Substitutions in an antibody Fv against a Streptomyces S1 RNA-binding domain-containing protein

Our target is an S1 RNA-binding domain-containing protein from Streptomyces.

The target sequence is: MPMTAWKDNQEVHVVITAVASVGSRVCADGITGFIDLAKHPSWWSEDVQPPQVGDRLHAVVLDETRDPPRLSALQSDIEIARALRGRE

The starting antibody Fv, numbered sequentially along each chain, is: VH: EVQLVQSGAEVKKPGASVKVSCKASGYSTEWYIIHWVRQAPGQGLEWIGGIWPYFQMAIYRRKFQGRVTMTADTSTSTVYMELSSLRSEDTAVYYCAREYSLEFVYWGQGTLVTVSS VL: DVQVTQSPSSLSASVGDRVTITCRSSQSRSETLGIDFLSWYLHKPGKAPQLLIYEASNRASGVPDRFSGSGSGTDFTLTISSLQPEDFATYYCMQPDPMRFTFGQGTKVEIK

Predicted starting complex, target first:
Amino acid sequence: MPMTAWKDNQEVHVVITAVASVGSRVCADGITGFIDLAKHPSWWSEDVQPPQVGDRLHAVVLDETRDPPRLSALQSDIEIARALRGRE
Amino acid sequence: EVQLVQSGAEVKKPGASVKVSCKASGYSTEWYIIHWVRQAPGQGLEWIGGIWPYFQMAIYRRKFQGRVTMTADTSTSTVYMELSSLRSEDTAVYYCAREYSLEFVYWGQGTLVTVSS
Amino acid sequence: DVQVTQSPSSLSASVGDRVTITCRSSQSRSETLGIDFLSWYLHKPGKAPQLLIYEASNRASGVPDRFSGSGSGTDFTLTISSLQPEDFATYYCMQPDPMRFTFGQGTKVEIK
Repeated sequence: MPMTAWKDNQEVHVVITAVASVGSRVCADGITGFIDLAKHPSWWSEDVQPPQVGDRLHAVVLDETRDPPRLSALQSDIEIARALRGRE
Repeated sequence: EVQLVQSGAEVKKPGASVKVSCKASGYSTEWYIIHWVRQAPGQGLEWIGGIWPYFQMAIYRRKFQGRVTMTADTSTSTVYMELSSLRSEDTAVYYCAREYSLEFVYWGQGTLVTVSS
Repeated sequence: DVQVTQSPSSLSASVGDRVTITCRSSQSRSETLGIDFLSWYLHKPGKAPQLLIYEASNRASGVPDRFSGSGSGTDFTLTISSLQPEDFATYYCMQPDPMRFTFGQGTKVEIK
């Protein structure tokens, strides 16, 4: 069976599987992704808890060509992705 | 395709300020993180700081803290770097660059700033 | 701040030579992600820098096969397997310190 691949601007619900100094590893549907520190809302607001293993995030794929693919959990990036998909 | 186009060369006196612009084109440019990097004559590349235009927030290299201000005008997809209290050692080519997941993929053409005493 | 040191600071080489440049950081970042966030850039006078390698070993889009990156932790290497005329330039490594960035001092590759 071919694996499902994420596409740029696709929204996904992911779980944090590891946290490092520059960002977090996430996973959904057997696909691993990476969300850098500035693409998590806690970087921008002290009211948001820092990323922790097991956290569930609504995210959007920014770059499907990277290994692992790059995502964002910022609502602003999700809204941009929705606008881009609406033009298709 | 993303393009970064910078303002033209500047000549300044010591103690003055300079404001360099970087206009981004391409869809989604207002949400990208823009960094500034300079190269003084005979020197290597030096990161100055970066700005997140959506949040209007910047982080600066410590040696520039207090002398640099980065701002963004999202309506024109333009970011600005202002460096104050200029010294002769600030003579350099200043580049803007777009960060993409912890590396700089797209770069502006560079802006020469000359500070002559 | 993280310090990043390249070696050599300059070298002379001929077209066709194998060139090796090293980058060493003052701080080991053994990331739990298994990713080494180090990038390499090419810079020619009068032109903007160009990304060559990201995450220590991945070639950026459009970068020829002769460029390769390796290493982990604090020690990284850029290799040009067969130097071409367009490869005479200054090369820089760069490392994040989380949301701040540090370039190596550069390695100038000159024609012999």

Every structure here is a computed model, and every effect on binding is predicted from those models rather than measured.

We begin with heavy-chain p.Ser101Arg, in CDR-H3, where the serine lies against target Arg70 and hydrogen-bonds to it. Taken alone, this variant is predicted to bind far less tightly than the starting design. It has no reliable modelled position on the target, so we can only infer the reason: a long, positive side chain probably fits badly beside another arginine. We keep the serine.

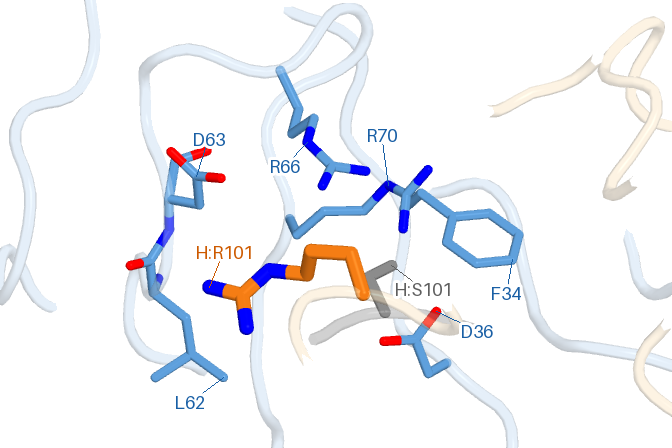
Heavy-chain p.Ser101Arg is shown with the old side chain in gray, the new one in orange and target residues, including Asp36, Arg66 and Arg70, in blue. Throughout, dashed lines are the polar contacts of just the one model drawn; a bond that most other predictions lack is treated as absent in the text.

Now take heavy-chain p.Met57Glu, in CDR-H2. The methionine rests on target Trp44. What happens to predicted binding with this substitution is that it goes down. The modelled complex is too uncertain to give us new contacts, but a charged carboxylate is plausibly a poorer cover for an indole ring than a flexible, hydrophobic methionine.

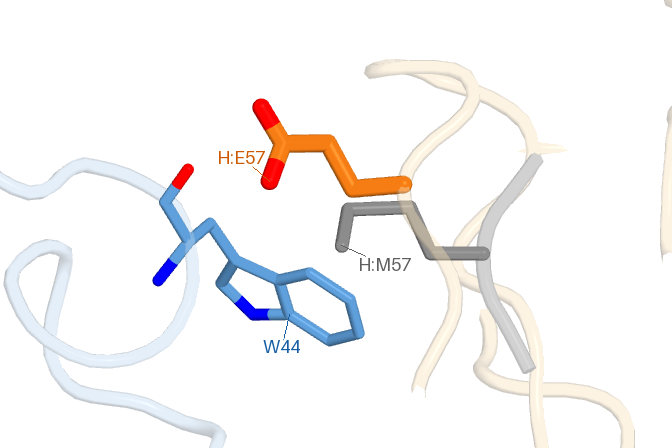
Heavy-chain p.Met57Glu is shown beside target Trp44.

In CDR-H1, heavy-chain p.Tyr27Ser replaces a ring that touches target Leu84 and Arg87. This variant's computed grip on the target is about as tight as before. The serine makes no lasting contact with the target, which suggests that the tyrosine's packing contributes little. When a variant merely ties, as here, we do not carry it forward.

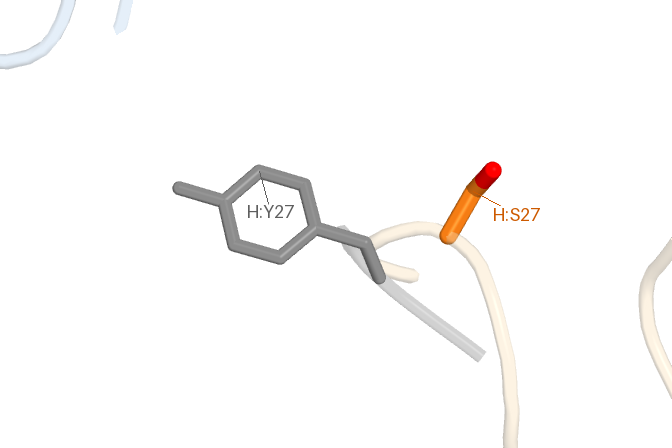
Heavy-chain p.Tyr27Ser is shown with the old binder laid onto the new pose and no target residue near enough to draw.

Heavy-chain p.Tyr100Leu takes us back to CDR-H3. This tyrosine hydrogen-bonds to target Asp63 and the backbone of Leu62, and it leans on Asp63 and Arg66. The substitution is expected to leave the binder about equally potent at binding the target. Leucine gives up the hydrogen bonds and sits against target Leu62 and Asp63, so simple packing seems to be enough here.

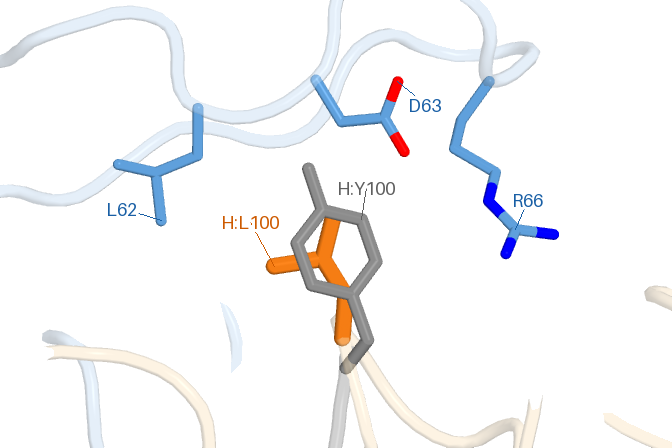
Heavy-chain p.Tyr100Leu is shown with target Leu62, Asp63 and Arg66.

Next comes a pair, heavy-chain p.Trp31Leu + p.Glu103Gln. The tryptophan, in CDR-H1, touches Ile80 on a target helix, and the glutamate, in CDR-H3, forms a salt bridge with target Arg66. Taken as a whole, this variant is predicted to bind far less tightly than the best design so far, which is still the start. It cannot be placed on the target with any certainty. Leucine offers less surface than tryptophan, and glutamine lacks the charge for a salt bridge. Either loss could be responsible, or both.

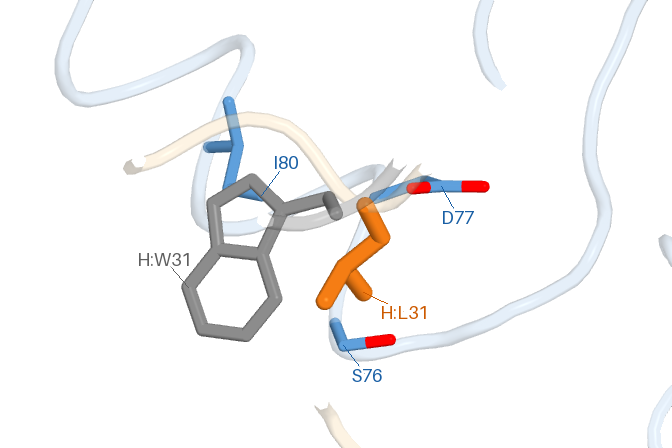
Heavy-chain p.Trp31Leu is shown with target Ser76, Asp77 and Ile80.

Heavy-chain p.Tyr54Phe removes just the hydroxyl from a CDR-H2 ring that lies against target Ser76. With this substitution, predicted binding goes down. No dependable arrangement of the complex emerges, and the tyrosine shows no hydrogen bond to lose, so the contacts do not explain the result. Perhaps a large ring with no polar group is a poor neighbor for that serine.

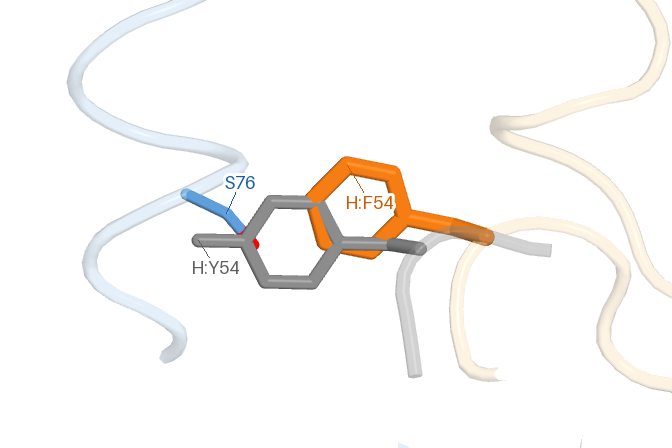
Heavy-chain p.Tyr54Phe is shown beside target Ser76.

Let us cross to CDR-L1 for light-chain p.Arg29Tyr. The arginine hydrogen-bonds to Ser21, in a target loop. This variant's modelled grip is far tighter than before, and it becomes the best design so far. The tyrosine keeps a hydrogen bond to target Ser21 and also covers Val22. Around it, light-chain Thr32 comes against target Ala20, while light-chain Glu31 loses its hydrogen bonds to Ser21 and heavy-chain Ser101 loses its packing against target Arg70. The likely advantage is that tyrosine suits both characters of this loop, with a polar group for the serine and a ring for the valine.

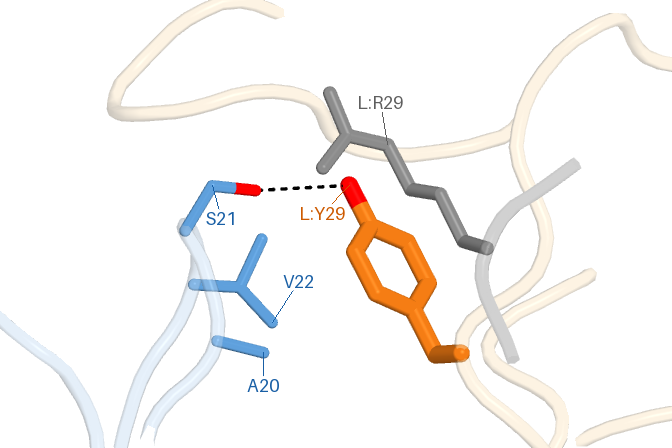
Light-chain p.Arg29Tyr is shown with target Ala20, Ser21 and Val22, with the old binder laid onto the new pose.

On that background we have heavy-chain p.Trp52Ser + p.Tyr100Phe. The tryptophan, in CDR-H2, touches target Ala38, Trp43 and Trp44, while the tyrosine hydrogen-bonds to target Asp63 and lies against Asp63 and Arg66. The pair is expected to leave the binder about as potent at binding as the best design so far, and we set it aside. The serine still reaches Trp44, and the phenylalanine keeps the ring's packing without the hydrogen bond. Heavy-chain Ile33 now meets target Trp44, heavy-chain Leu102 meets Asp36, and the backbone of heavy-chain Trp31 bonds to Lys39, although light-chain Tyr29 loses its bond to Ser21. These gains and losses may roughly cancel.

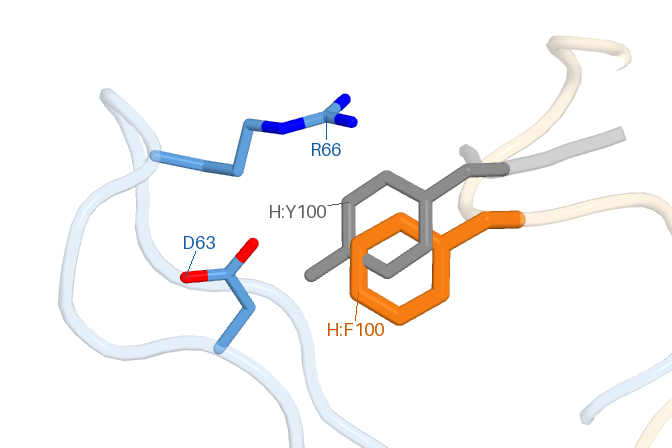
Heavy-chain p.Tyr100Phe is shown with target Asp63 and Arg66.

Light-chain p.Phe37Leu changes a CDR-L1 ring that sits on a hydrophobic patch, target Val22 and Phe34. Taken alone, this variant is predicted to bind about as tightly as the best design so far. The leucine only grazes target Val22 and Arg70, so the ring's fuller contact appears dispensable, at least with another hydrophobic residue in its place.

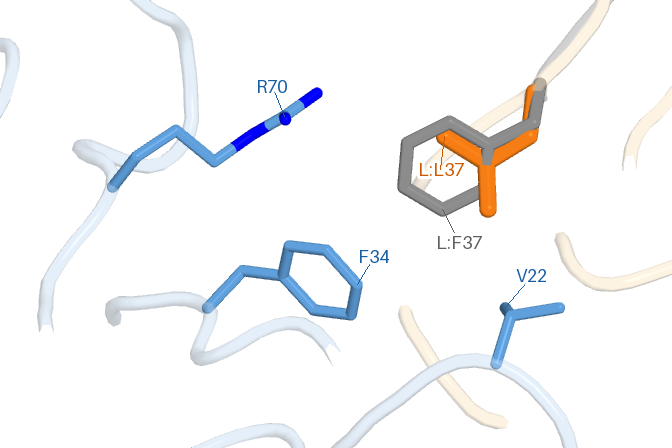
Light-chain p.Phe37Leu is shown with target Val22, Phe34 and Arg70.

Back in CDR-H2, heavy-chain p.Phe55Met replaces a ring that rests on target Trp44. What happens to computed binding is that it more or less stays put. The methionine finds no consistent partner on the target. Elsewhere, heavy-chain Trp31 picks up target Asp77 and light-chain Pro98 picks up Leu37, while light-chain Leu33 and Met99 let go of target Ser24 and Trp43, respectively. The interface seems able to absorb the loss of this ring through small adjustments.

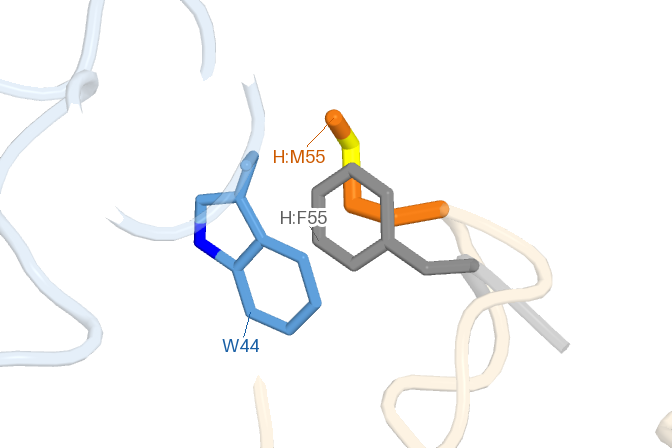
Heavy-chain p.Phe55Met is shown beside target Trp44.

Now consider light-chain p.Pro98Tyr, in CDR-L3, where the proline touches target Ser21. This variant's predicted grip is tighter than before, and we carry it forward along with light-chain Tyr29. The new tyrosine touches the same serine, and its neighbor, light-chain Asp97, gains a hydrogen bond to it. Light-chain Thr32 and Leu33 lose their packing against target Ala20 and Ser24, respectively. Because proline restricts the backbone, the benefit may come more from letting the loop adjust than from the ring itself.

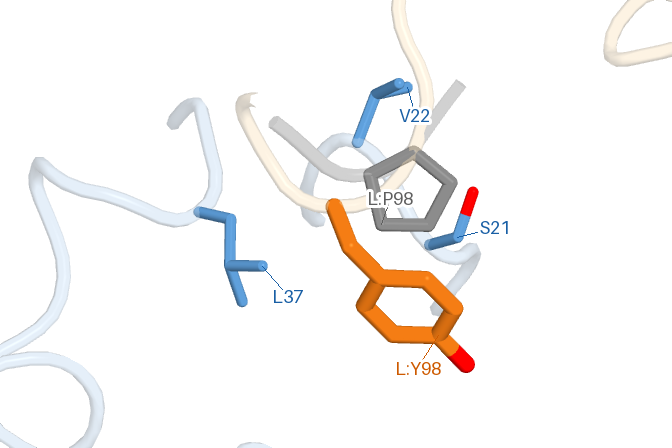
Light-chain p.Pro98Tyr is shown with target Ser21, Val22 and Leu37.

The next variant spans both chains: heavy-chain p.Leu102Val + light-chain p.Tyr29Glu. The leucine, in CDR-H3, contacts target Val22, Phe34 and Asp36. The tyrosine covers target Ala20 and Val22 and hydrogen-bonds to Ser21. Together, these substitutions are expected to render the binder far less potent at binding than the best design so far. The valine reaches only Val22. The glutamate lies against Ala20 and Ser21 and bonds to that serine's side chain and backbone, but it leaves Val22. Heavy-chain Ser101 also gains a bond to target Asp36. Added hydrogen bonds apparently cannot make up for lost hydrophobic packing, though we cannot divide the blame between the substitutions.

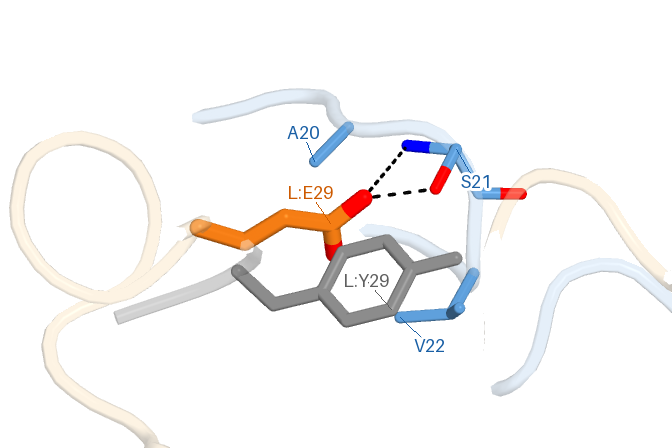
Light-chain p.Tyr29Glu is shown with target Ala20, Ser21 and Val22.

Heavy-chain p.Tyr54Val + light-chain p.Tyr98Asn exchanges tyrosines that touch target Ser76 and Ser21, respectively. Taken as a whole, this variant is predicted to bind about as tightly as the best design so far. The valine has no stable target contact, and the asparagine forms a backbone-to-backbone hydrogen bond with Ser21. Heavy-chain Trp52 gains contact with target Trp43, heavy-chain Tyr100 loses its packing against Asp63, and heavy-chain Glu99 is no longer close to the like charge of Asp36. Neither replaced ring looks essential, although one substitution could be masking the other.

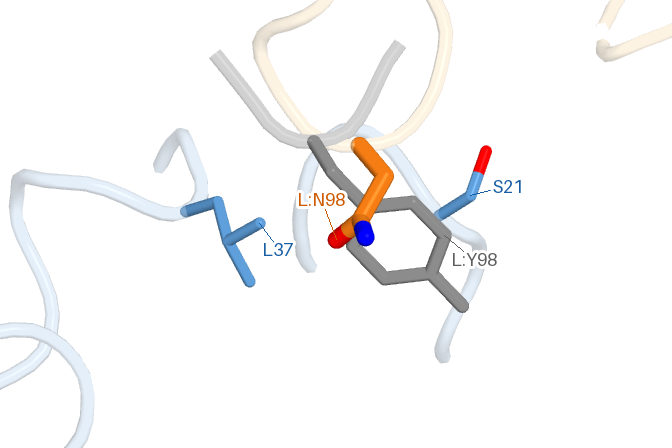
Light-chain p.Tyr98Asn is shown with target Ser21 and Leu37.

Light-chain p.Met99Gly removes a CDR-L3 side chain that lies across target Leu37, Ala38 and Trp43. With this substitution, modelled binding stays roughly where it is. The glycine merely brushes Leu37, and no new contact explains why the loss is tolerated. A side chain can evidently look well engaged in a model and still add little to the prediction.

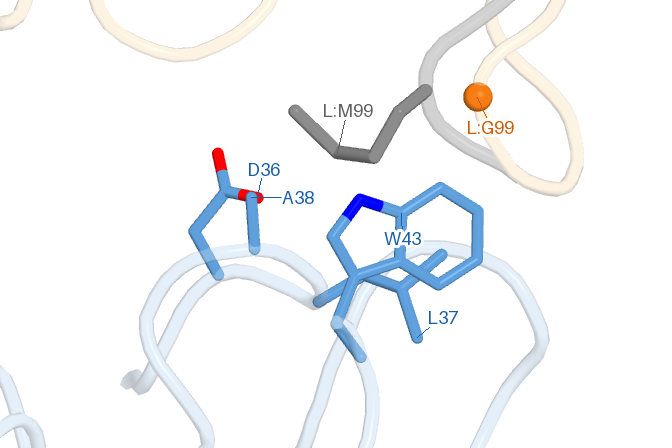
Light-chain p.Met99Gly is shown with target Asp36, Leu37, Ala38 and Trp43.

We return to CDR-H2 with heavy-chain p.Trp52Ser + p.Tyr54Glu. Here the tryptophan touches target Ala38 and Trp44, and the tyrosine rests against Ser76. This variant's predicted grip is tighter than before, and we keep both substitutions. The glutamate hydrogen-bonds to target Ser76, and the new serine stays in touch with Trp44, joined by heavy-chain Ile33. Farther off, light-chain Tyr98 gains a backbone-to-backbone bond with target Ser21, and heavy-chain Leu102 loses contact with Phe34. Since heavy-chain p.Trp52Ser also appears in a pair that only ties, it is tempting to credit the glutamate's hydrogen bond. But neither substitution is tested alone, so the gain belongs to the pair.

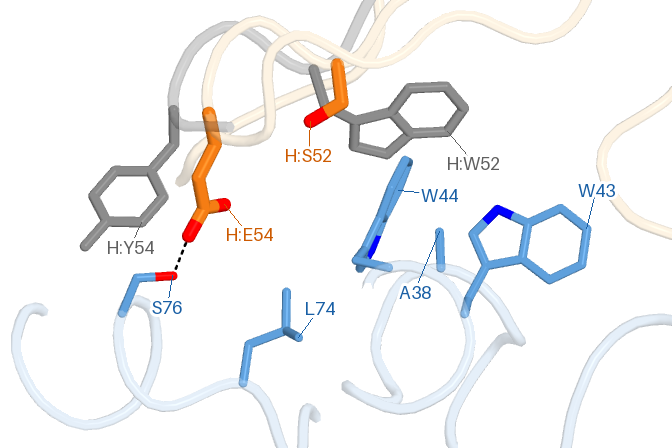
Heavy-chain p.Trp52Ser + p.Tyr54Glu is shown with target Ala38, Trp43, Trp44, Leu74 and Ser76.

That variant is the best of the series. It carries heavy-chain p.Trp52Ser + p.Tyr54Glu and light-chain p.Arg29Tyr + p.Pro98Tyr. Its interface is modelled with confidence, and it is predicted to bind far better than the start.

Its sequence is: VH: EVQLVQSGAEVKKPGASVKVSCKASGYSTEWYIIHWVRQAPGQGLEWIGGISPEFQMAIYRRKFQGRVTMTADTSTSTVYMELSSLRSEDTAVYYCAREYSLEFVYWGQGTLVTVSS VL: DVQVTQSPSSLSASVGDRVTITCRSSQSYSETLGIDFLSWYLHKPGKAPQLLIYEASNRASGVPDRFSGSGSGTDFTLTISSLQPEDFATYYCMQPDYMRFTFGQGTKVEIK

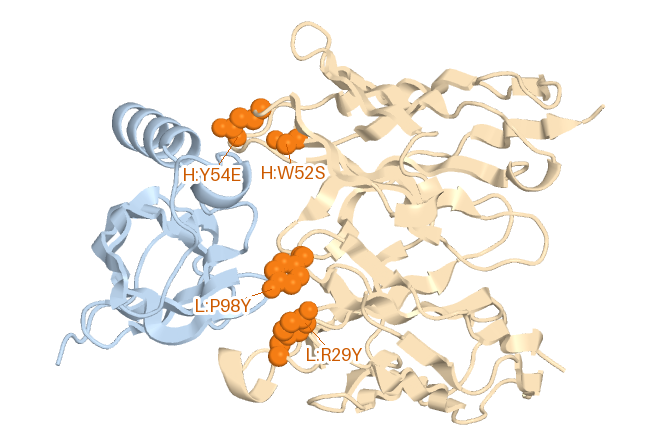
The whole final complex is shown with the target in pale blue, the binder in pale orange and the side chains that differ from the start as orange spheres.

So what does this target want from a binder? Around target Ala20, Ser21 and Val22, the predictions favor hydrophobic cover combined with hydrogen bonding. Tyrosine at light-chain 29 is the clearest case. It is supported by leucine at heavy-chain 102 and by tyrosine in place of proline at light-chain 98, where asparagine may also serve. At target Trp44 they favor a hydrophobic methionine at heavy-chain 57, and they favor a small serine at heavy-chain 52 when it comes with a glutamate at heavy-chain 54 that bonds to target Ser76. They also favor keeping the small, polar heavy-chain Ser101 beside target Arg70 and, judged only as a pair, heavy-chain Trp31 on target Ile80 and heavy-chain Glu103 opposite Arg66.

The predictions tolerate the substitutions we have seen at heavy-chain 27, 55 and 100 and at light-chain 37 and 99. They argue against arginine at heavy-chain 101, glutamate at heavy-chain 57 and phenylalanine at heavy-chain 54. They also argue against shrinking heavy-chain 31 while neutralizing heavy-chain 103, and against shortening heavy-chain 102 while putting a carboxylate at light-chain 29, even when new hydrogen bonds come in exchange.